Biochemist: Which surface does this nanobody cover on its target, a DUF4286 family protein from Flavobacteriales?

The target sequence is MILYNVTINIDDEVHDEWLSWMKEVHIPDVMNTGYFVENKICKILAESEGGVSYSIQYLCKSMDELENYQKEHAPRLQKEHTDKYAGRFAAFRTLLEVVHKQDK

The starting nanobody is QVQLQESGGGLVQPGGSLRLSCAASGFTSRYHTDYWVRQAPEKGLEWVSTIEGSGGYTYYKDSVKGRFTVSRDNAKNTLYLQMNSLKPEDAAQYYCARFDFGIRTRKYRGQGTQVTVSS

Computed backbone of the complex, before any changes:
């Protein structure tokens, strides 16, 4: 399993609108591509010099599935976000492999 | 002490080209995203372009897409903005900026370099 993580800082002025839009529109659009089996969006609790930071996590079955998402959908979905919030956010992407998961 | 320092601004004619540089020094984190913003007189800061440090993802303001290219040389710790087909509306003070996603997030911005476009 591959965890596609996006760490993002969003400006305070657009934070509430952005978070609602992410939950109601953009994350569903990403999930509806069928390439991800799970999403989680987490507020980063560490102190930030302006804005609010989040970890947006999409769980994918394999690197091949993620590469297909990147070719088929990512340009359109990244543009959707950038067209709306350009200049109001900074993002950093990390690809992680799940090496252990344990539920209690 | 950390520093971002821009250079490469100047006077060009419409249709001309400039390459801006941003030297980064004193940074120890590898988790950062770099971007260019600009400010024309009596206007607010306008985002121009972004490059993420991890995967080489680049984004551009629509009005500069196809004309501007952002890049980074990690060995030199230097950010670049290649500006082609310059227009009068591109004239501004250009700043490089860094969002550092280390243990605590930090925002840094340089002092800027002036780009003037006139015949």

Structural biologist: It lies across the target strand running from F89 to R93, reaching T7 and N9 on another strand, the acidic loop around E47 and E49, and nearby helical residues. Every structure and binding outcome here is computed rather than measured. Numbering is sequential along each chain, not by an antibody scheme.

Biochemist: What does the replacement S54L do in the binder's CDR2?

Structural biologist: Predicted binding is essentially unchanged. The serine only grazes target F92, and the leucine finds no lasting partner, so its extra hydrophobic surface appears to go unused. The starting design remains the parent sequence, the one on which new mutants are built.

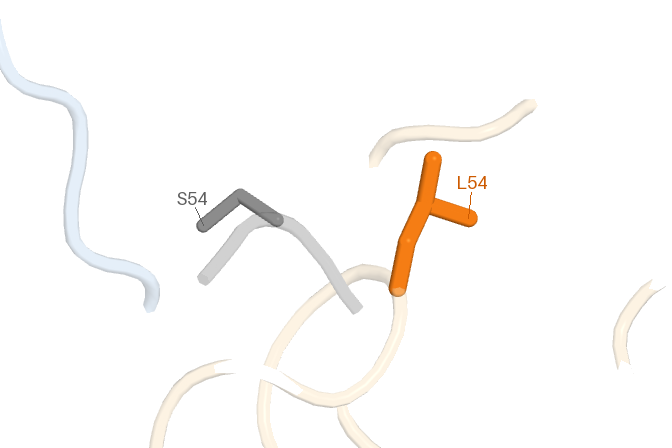
S54L is shown with the old binder laid onto the new pose, the old side chain gray and the new one orange; target residues, blue in close-ups, are too distant to be drawn. Here and below, any dashes link polar atoms that lie close in one sampled model; some don't hold up in repeat predictions, and the text doesn't count them.

Biochemist: How about H32F in CDR1 with K107R in CDR3?

Structural biologist: The calculation has no real preference, and the parent sequence stays. Either ring at binder position 32 only brushes target F92. K107 uses its backbone to hydrogen-bond with target E49, whereas R107 instead forms a salt bridge with target D11, perhaps an even trade of polar interactions.

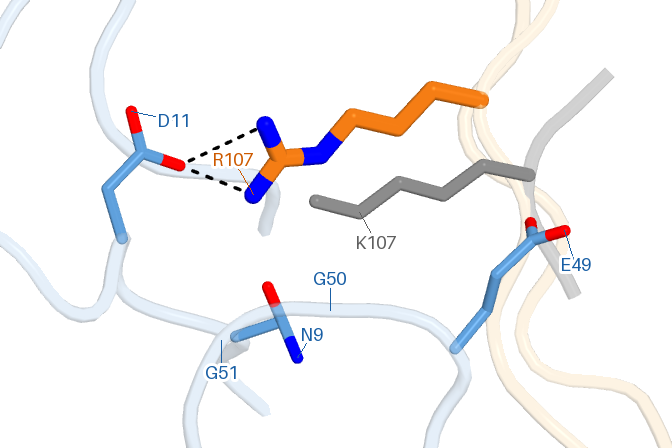
K107R is shown with target N9, D11, E49, G50 and G51.

Biochemist: And S54T in CDR2 with T105L in CDR3?

Structural biologist: This mutant is predicted to bind about as well, so neither replacement is kept. T54 rests against target F92 more fully than serine does. The original T105 touches and hydrogen-bonds to target S48; the larger, nonpolar L105 also reaches target I44 and A46, while its backbone bonds to S48 and E49. Binder K107 loses its backbone bond to E49, which may offset the added packing.

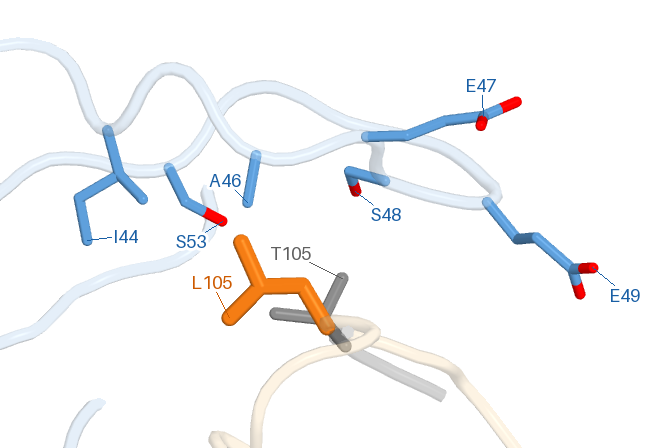
T105L is shown with target I44, A46, E47, S48, E49 and S53.

Biochemist: What happens with Y31N in CDR1 plus T105I?

Structural biologist: Predicted binding holds level, and the parent sequence is retained. Binder N31 lies against target F92 as the tyrosine does, so that contact does not seem to require a ring. I105 gives up threonine's hydrogen bond to target S48 but still packs there, and its backbone pairs with that of target E47 and E49.

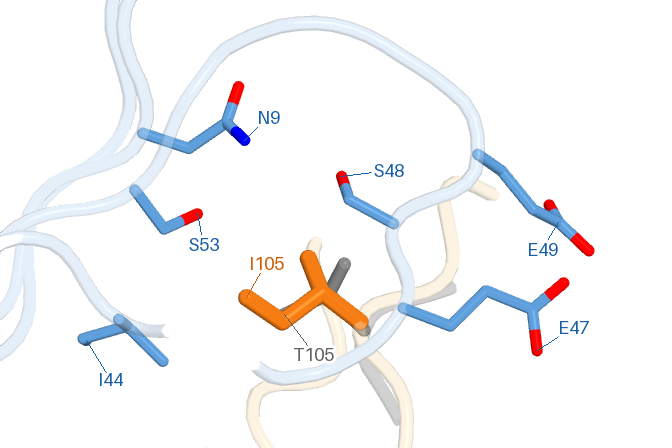
T105I is shown with target N9, I44, E47, S48, E49 and S53.

Biochemist: What about G55L in CDR2?

Structural biologist: It is predicted to improve binding. Glycine has no side chain and makes no persistent contact, while leucine settles against target R93 and L95. Arginine has a hydrocarbon stretch below its charged tip, so these residues plausibly offer a hydrophobic patch for leucine to cover. Binder Y59 loses its hydrogen bond to R93, apparently an affordable cost. G55L enters the parent sequence.

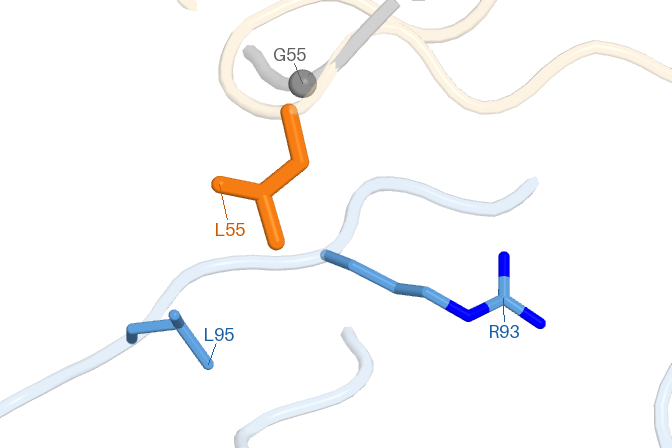
G55L is shown with target R93 and L95.

Biochemist: On that background, what do S54G and K107R do?

Structural biologist: They leave predicted binding about where it is, and are not carried forward. In this parent sequence, S54 contacts target F92 and hydrogen-bonds to the backbone of R93; glycine merely skims that strand. R107 keeps the backbone bond to target E49 and adds a hydrogen bond to N9 and a salt bridge to D11. Binder L55 also gains a backbone bond with target R93, and binder R104 a salt bridge with target E47. The added polar contacts bring no clear net benefit, possibly because such groups already interact well with water.

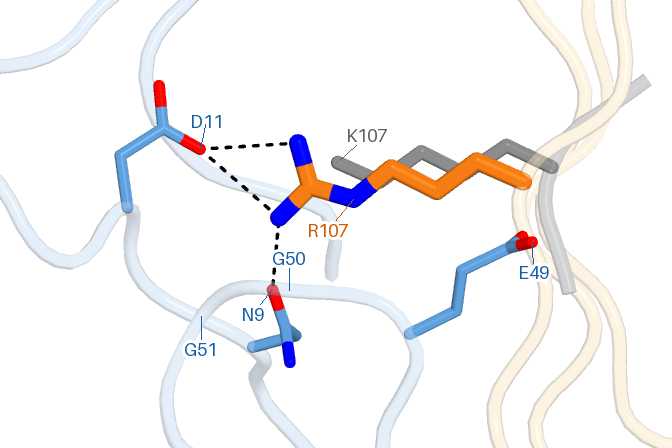
K107R is shown with target N9, D11, E49, G50 and G51.

Biochemist: What does H32F do alone?

Structural biologist: It is neutral in the calculation, leaving the parent sequence as it is. Histidine and phenylalanine both make only glancing contact with target F92, so a more hydrophobic ring probably has little to bury.

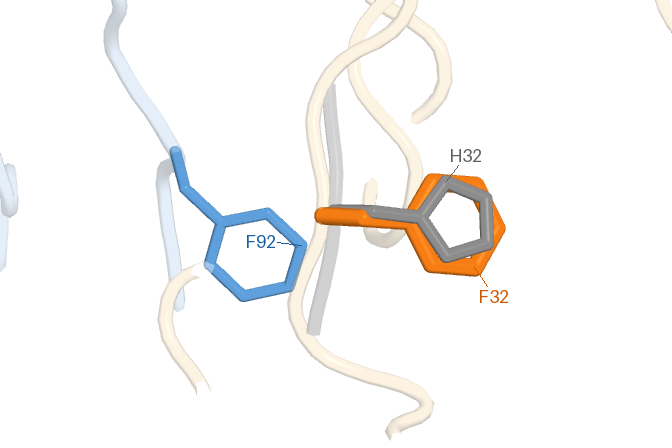
H32F is shown with target F92.

Biochemist: And S54G together with F99V in CDR3?

Structural biologist: This mutant is predicted to bind better and becomes the parent sequence. G54 gives up serine's packing against target F92 and its bond to R93. F99 touches target N9 and A90, whereas the smaller valine keeps just A90, and binder F101 now reaches N9. Binder L55 gains its backbone bond to target R93, and binder R104 its salt bridge to target E47. Valine may leave room for the F101 ring, while glycine may let CDR2 adjust. The neutral result for S54G with K107R hints that F99V matters, but neither replacement is seen alone.

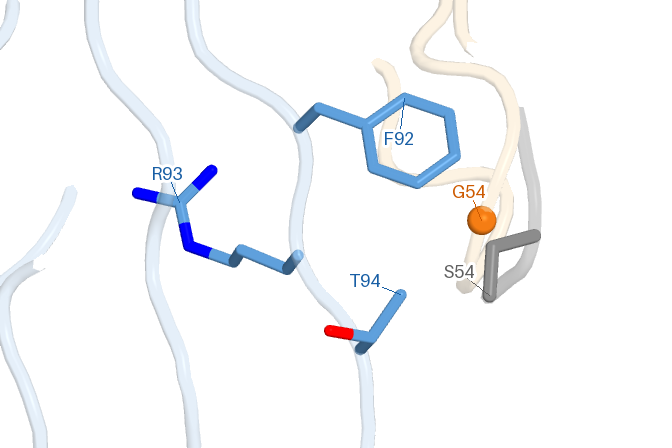
S54G is shown with target F92, R93 and T94.

Biochemist: How does T33V in CDR1 fare with T105S?

Structural biologist: Predicted binding is sharply reduced, so both are dropped. Valine resembles threonine in shape but lacks its hydroxyl: it lies against target A90, A91 and F92 without the hydrogen bond to the A91 backbone. S105 preserves the interactions with target S48, E49 and S53 but no longer touches N9. Binder F101 also loses target A91, while binder Y59 picks up target T82. Losing a compact polar fit at position 33 is a plausible cause, though the pair cannot be separated.

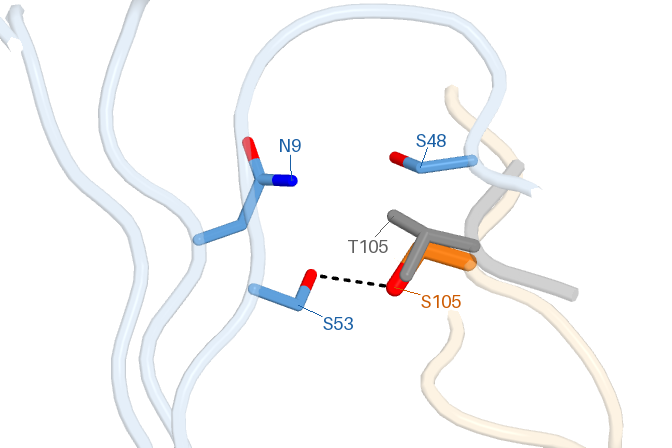
T105S is shown with target N9, S48 and S53.

Biochemist: What about R104T in CDR3?

Structural biologist: Predicted binding hardly moves. Threonine still leans on target E47 but cannot form arginine's salt bridge, which suggests that this charge pair contributes little overall. The parent sequence keeps R104.

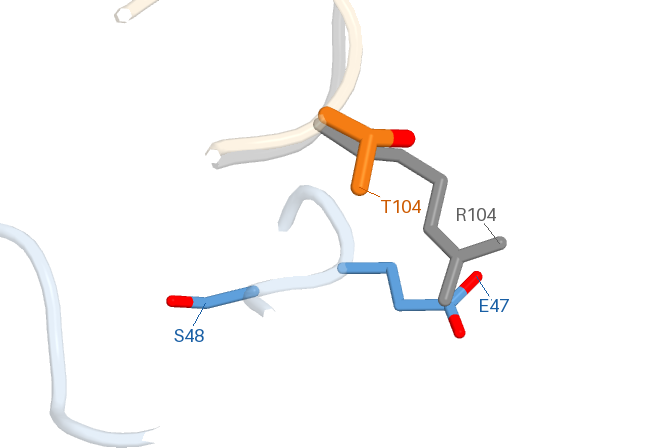
R104T is shown with target E47 and S48.

Biochemist: And V99P, in the same loop?

Structural biologist: It is strongly disfavored by the calculation, and V99 stays. Valine sits against target A90, but the proline mutant cannot be placed reliably on the target, so there are no new contacts to interpret. Proline restricts the backbone and removes its amide hydrogen, which might distort the base of CDR3.

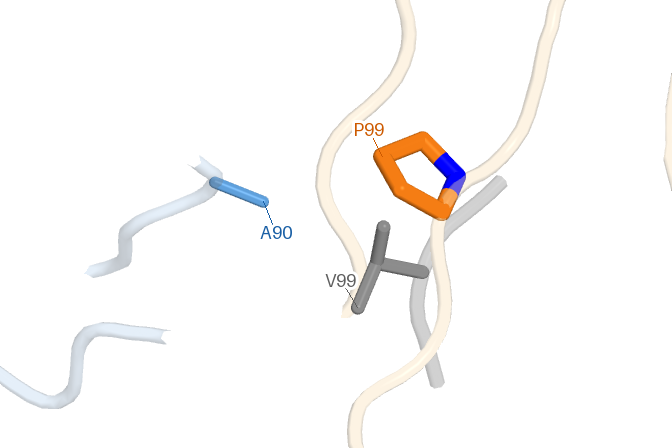
V99P is shown with target A90.

Biochemist: What comes of L55Y in CDR2 with F101H in CDR3?

Structural biologist: Together they are predicted to impair binding, and neither is kept. Y55 still covers target R93 and L95 but lacks leucine's backbone bond to R93. F101 spans target T7 to N9 and A90 to F92; the smaller, more polar histidine holds only T7, A90 and F92. Binder T33 and Y59 gain contact with target A90 and T82, respectively, without making up the difference. Either replacement, or both, could be responsible.

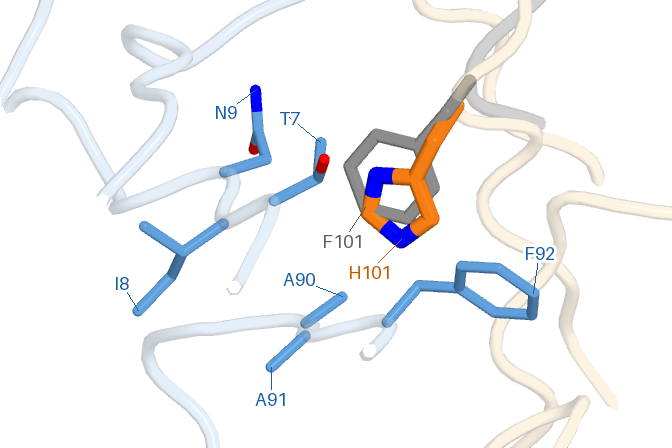
F101H is shown with target T7, I8, N9, A90, A91 and F92.

Biochemist: How about L55E and Y57N, both in CDR2?

Structural biologist: The mutant is predicted to bind worse, so the parent sequence stands. Glutamate might seem a partner for target R93, yet E55 makes no stable contact, forfeiting leucine's hold on R93 and L95. Y57 hydrogen-bonds to target Q70 and lies against Q78 and R93, while the shorter asparagine only bonds to Q78. Binder Y59 trades target F89 for T82 and R93, and binder D62 is no longer near the like-charged target D83. Lost packing around R93 is a likely explanation, with each replacement's share unknown.

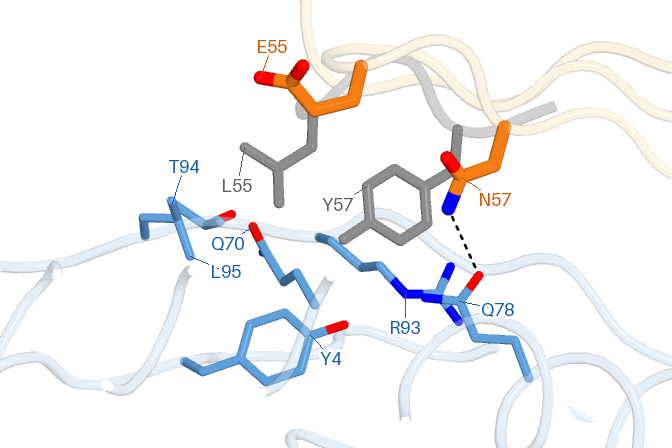
Y57N and L55E are shown with target Y4, Q70, Q78, R93, T94 and L95.

Biochemist: What does T33Q do by itself?

Structural biologist: Predicted binding is reduced, and T33 is retained. Glutamine keeps the hydrogen bond to the target A91 backbone and adds contact with A90. Binder G53 even gains backbone bonds to target A91 and R93, and binder Y57 a bond to target Q78. The contacts do not explain the decline; perhaps a long, flexible side chain fits less comfortably than compact threonine.

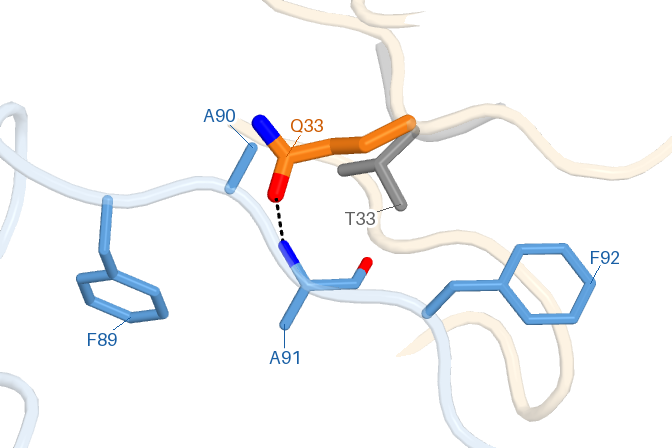
T33Q is shown with target F89, A90, A91 and F92.

Biochemist: And Y31R combined with T105I?

Structural biologist: The pair is favored by the calculation, and both join the parent sequence. R31 takes over tyrosine's contact with target F92. I105 loses threonine's contact with target N9 and hydrogen bond to S53, keeps S48 and the backbone pairing with E49, and adds backbone pairing with E47. Binder K107 now also rests against target E49. Isoleucine favors extended backbones, and arginine can stack on aromatic rings, so either could help. T105I is neutral alongside Y31N in the starting design, so the accompanying replacement or the background seems to matter.

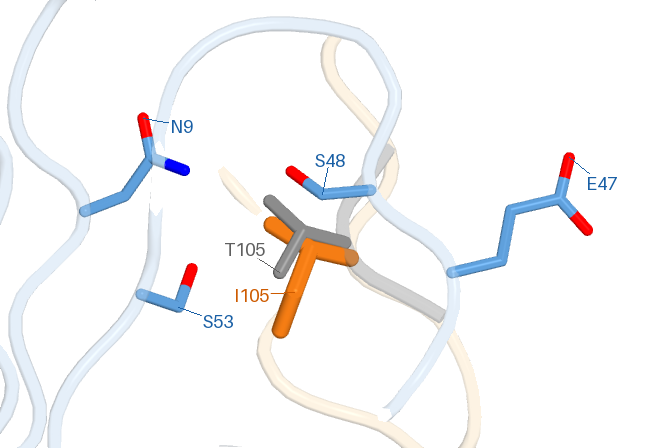
T105I is shown with target N9, E47, S48 and S53.

Biochemist: With R31 beside it, what does H32F do?

Structural biologist: Predicted binding is again about the same, and H32 stays. Both side chains only graze target F92, consistent with a position at the margin of the interface.

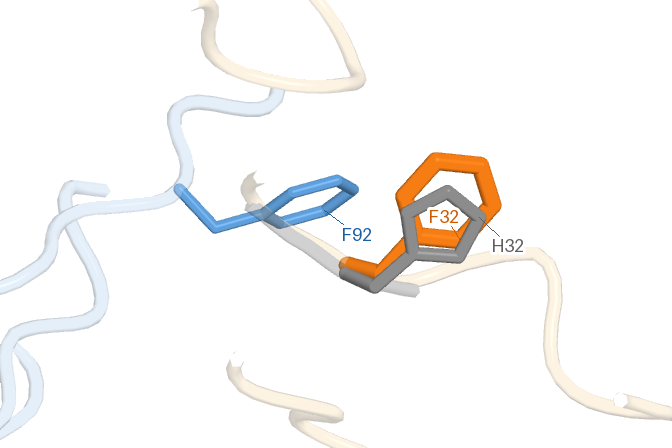
H32F is shown with target F92.

Biochemist: Which design comes out best overall?

Structural biologist: The one carrying Y31R, S54G, G55L, F99V and T105I. It is predicted to bind far better than the starting nanobody, and its interface is modelled with confidence.

Its sequence is QVQLQESGGGLVQPGGSLRLSCAASGFTSRRHTDYWVRQAPEKGLEWVSTIEGGLGYTYYKDSVKGRFTVSRDNAKNTLYLQMNSLKPEDAAQYYCARVDFGIRIRKYRGQGTQVTVSS

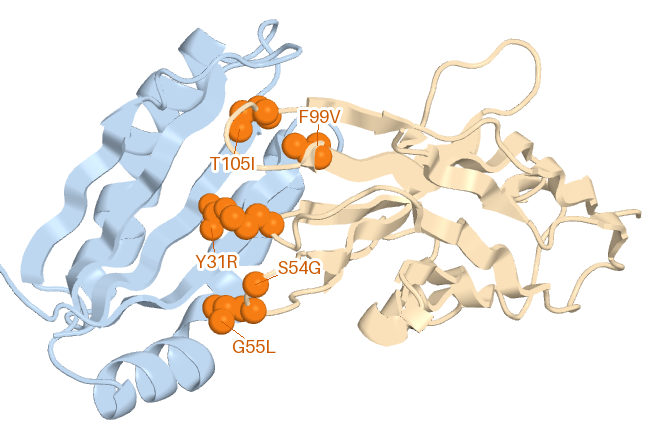
The whole final complex is shown with the target pale blue, the binder pale orange and the side chains that differ from the start as orange spheres.

Biochemist: So what does this target want from a binder?

Structural biologist: The predictions favor nonpolar packing across its strands, supported by hydrogen bonds to its backbone. The clearest single lesson is leucine at binder position 55, against target R93 and L95. Nearby, the favored binder has aromatic Y57 on R93 and acidic E52 pairing with its charge, although E52 is never varied. Compact, polar T33 bonds to target A91, small hydrophobic V99 meets target A90, and the F101 ring bridges the strands.

Along the target's acidic loop, the favored CDR3 pairs its backbone through I105, flanked by basic R104, R106 and K107, though the charge at 104 appears dispensable. I105 is favored jointly with R31, and V99 jointly with G54.

The calculation sees little to gain from phenylalanine at binder position 32 or leucine at 54. It argues against proline at 99 and glutamine at 33, and against the pairs T33V with T105S, L55Y with F101H, and L55E with Y57N.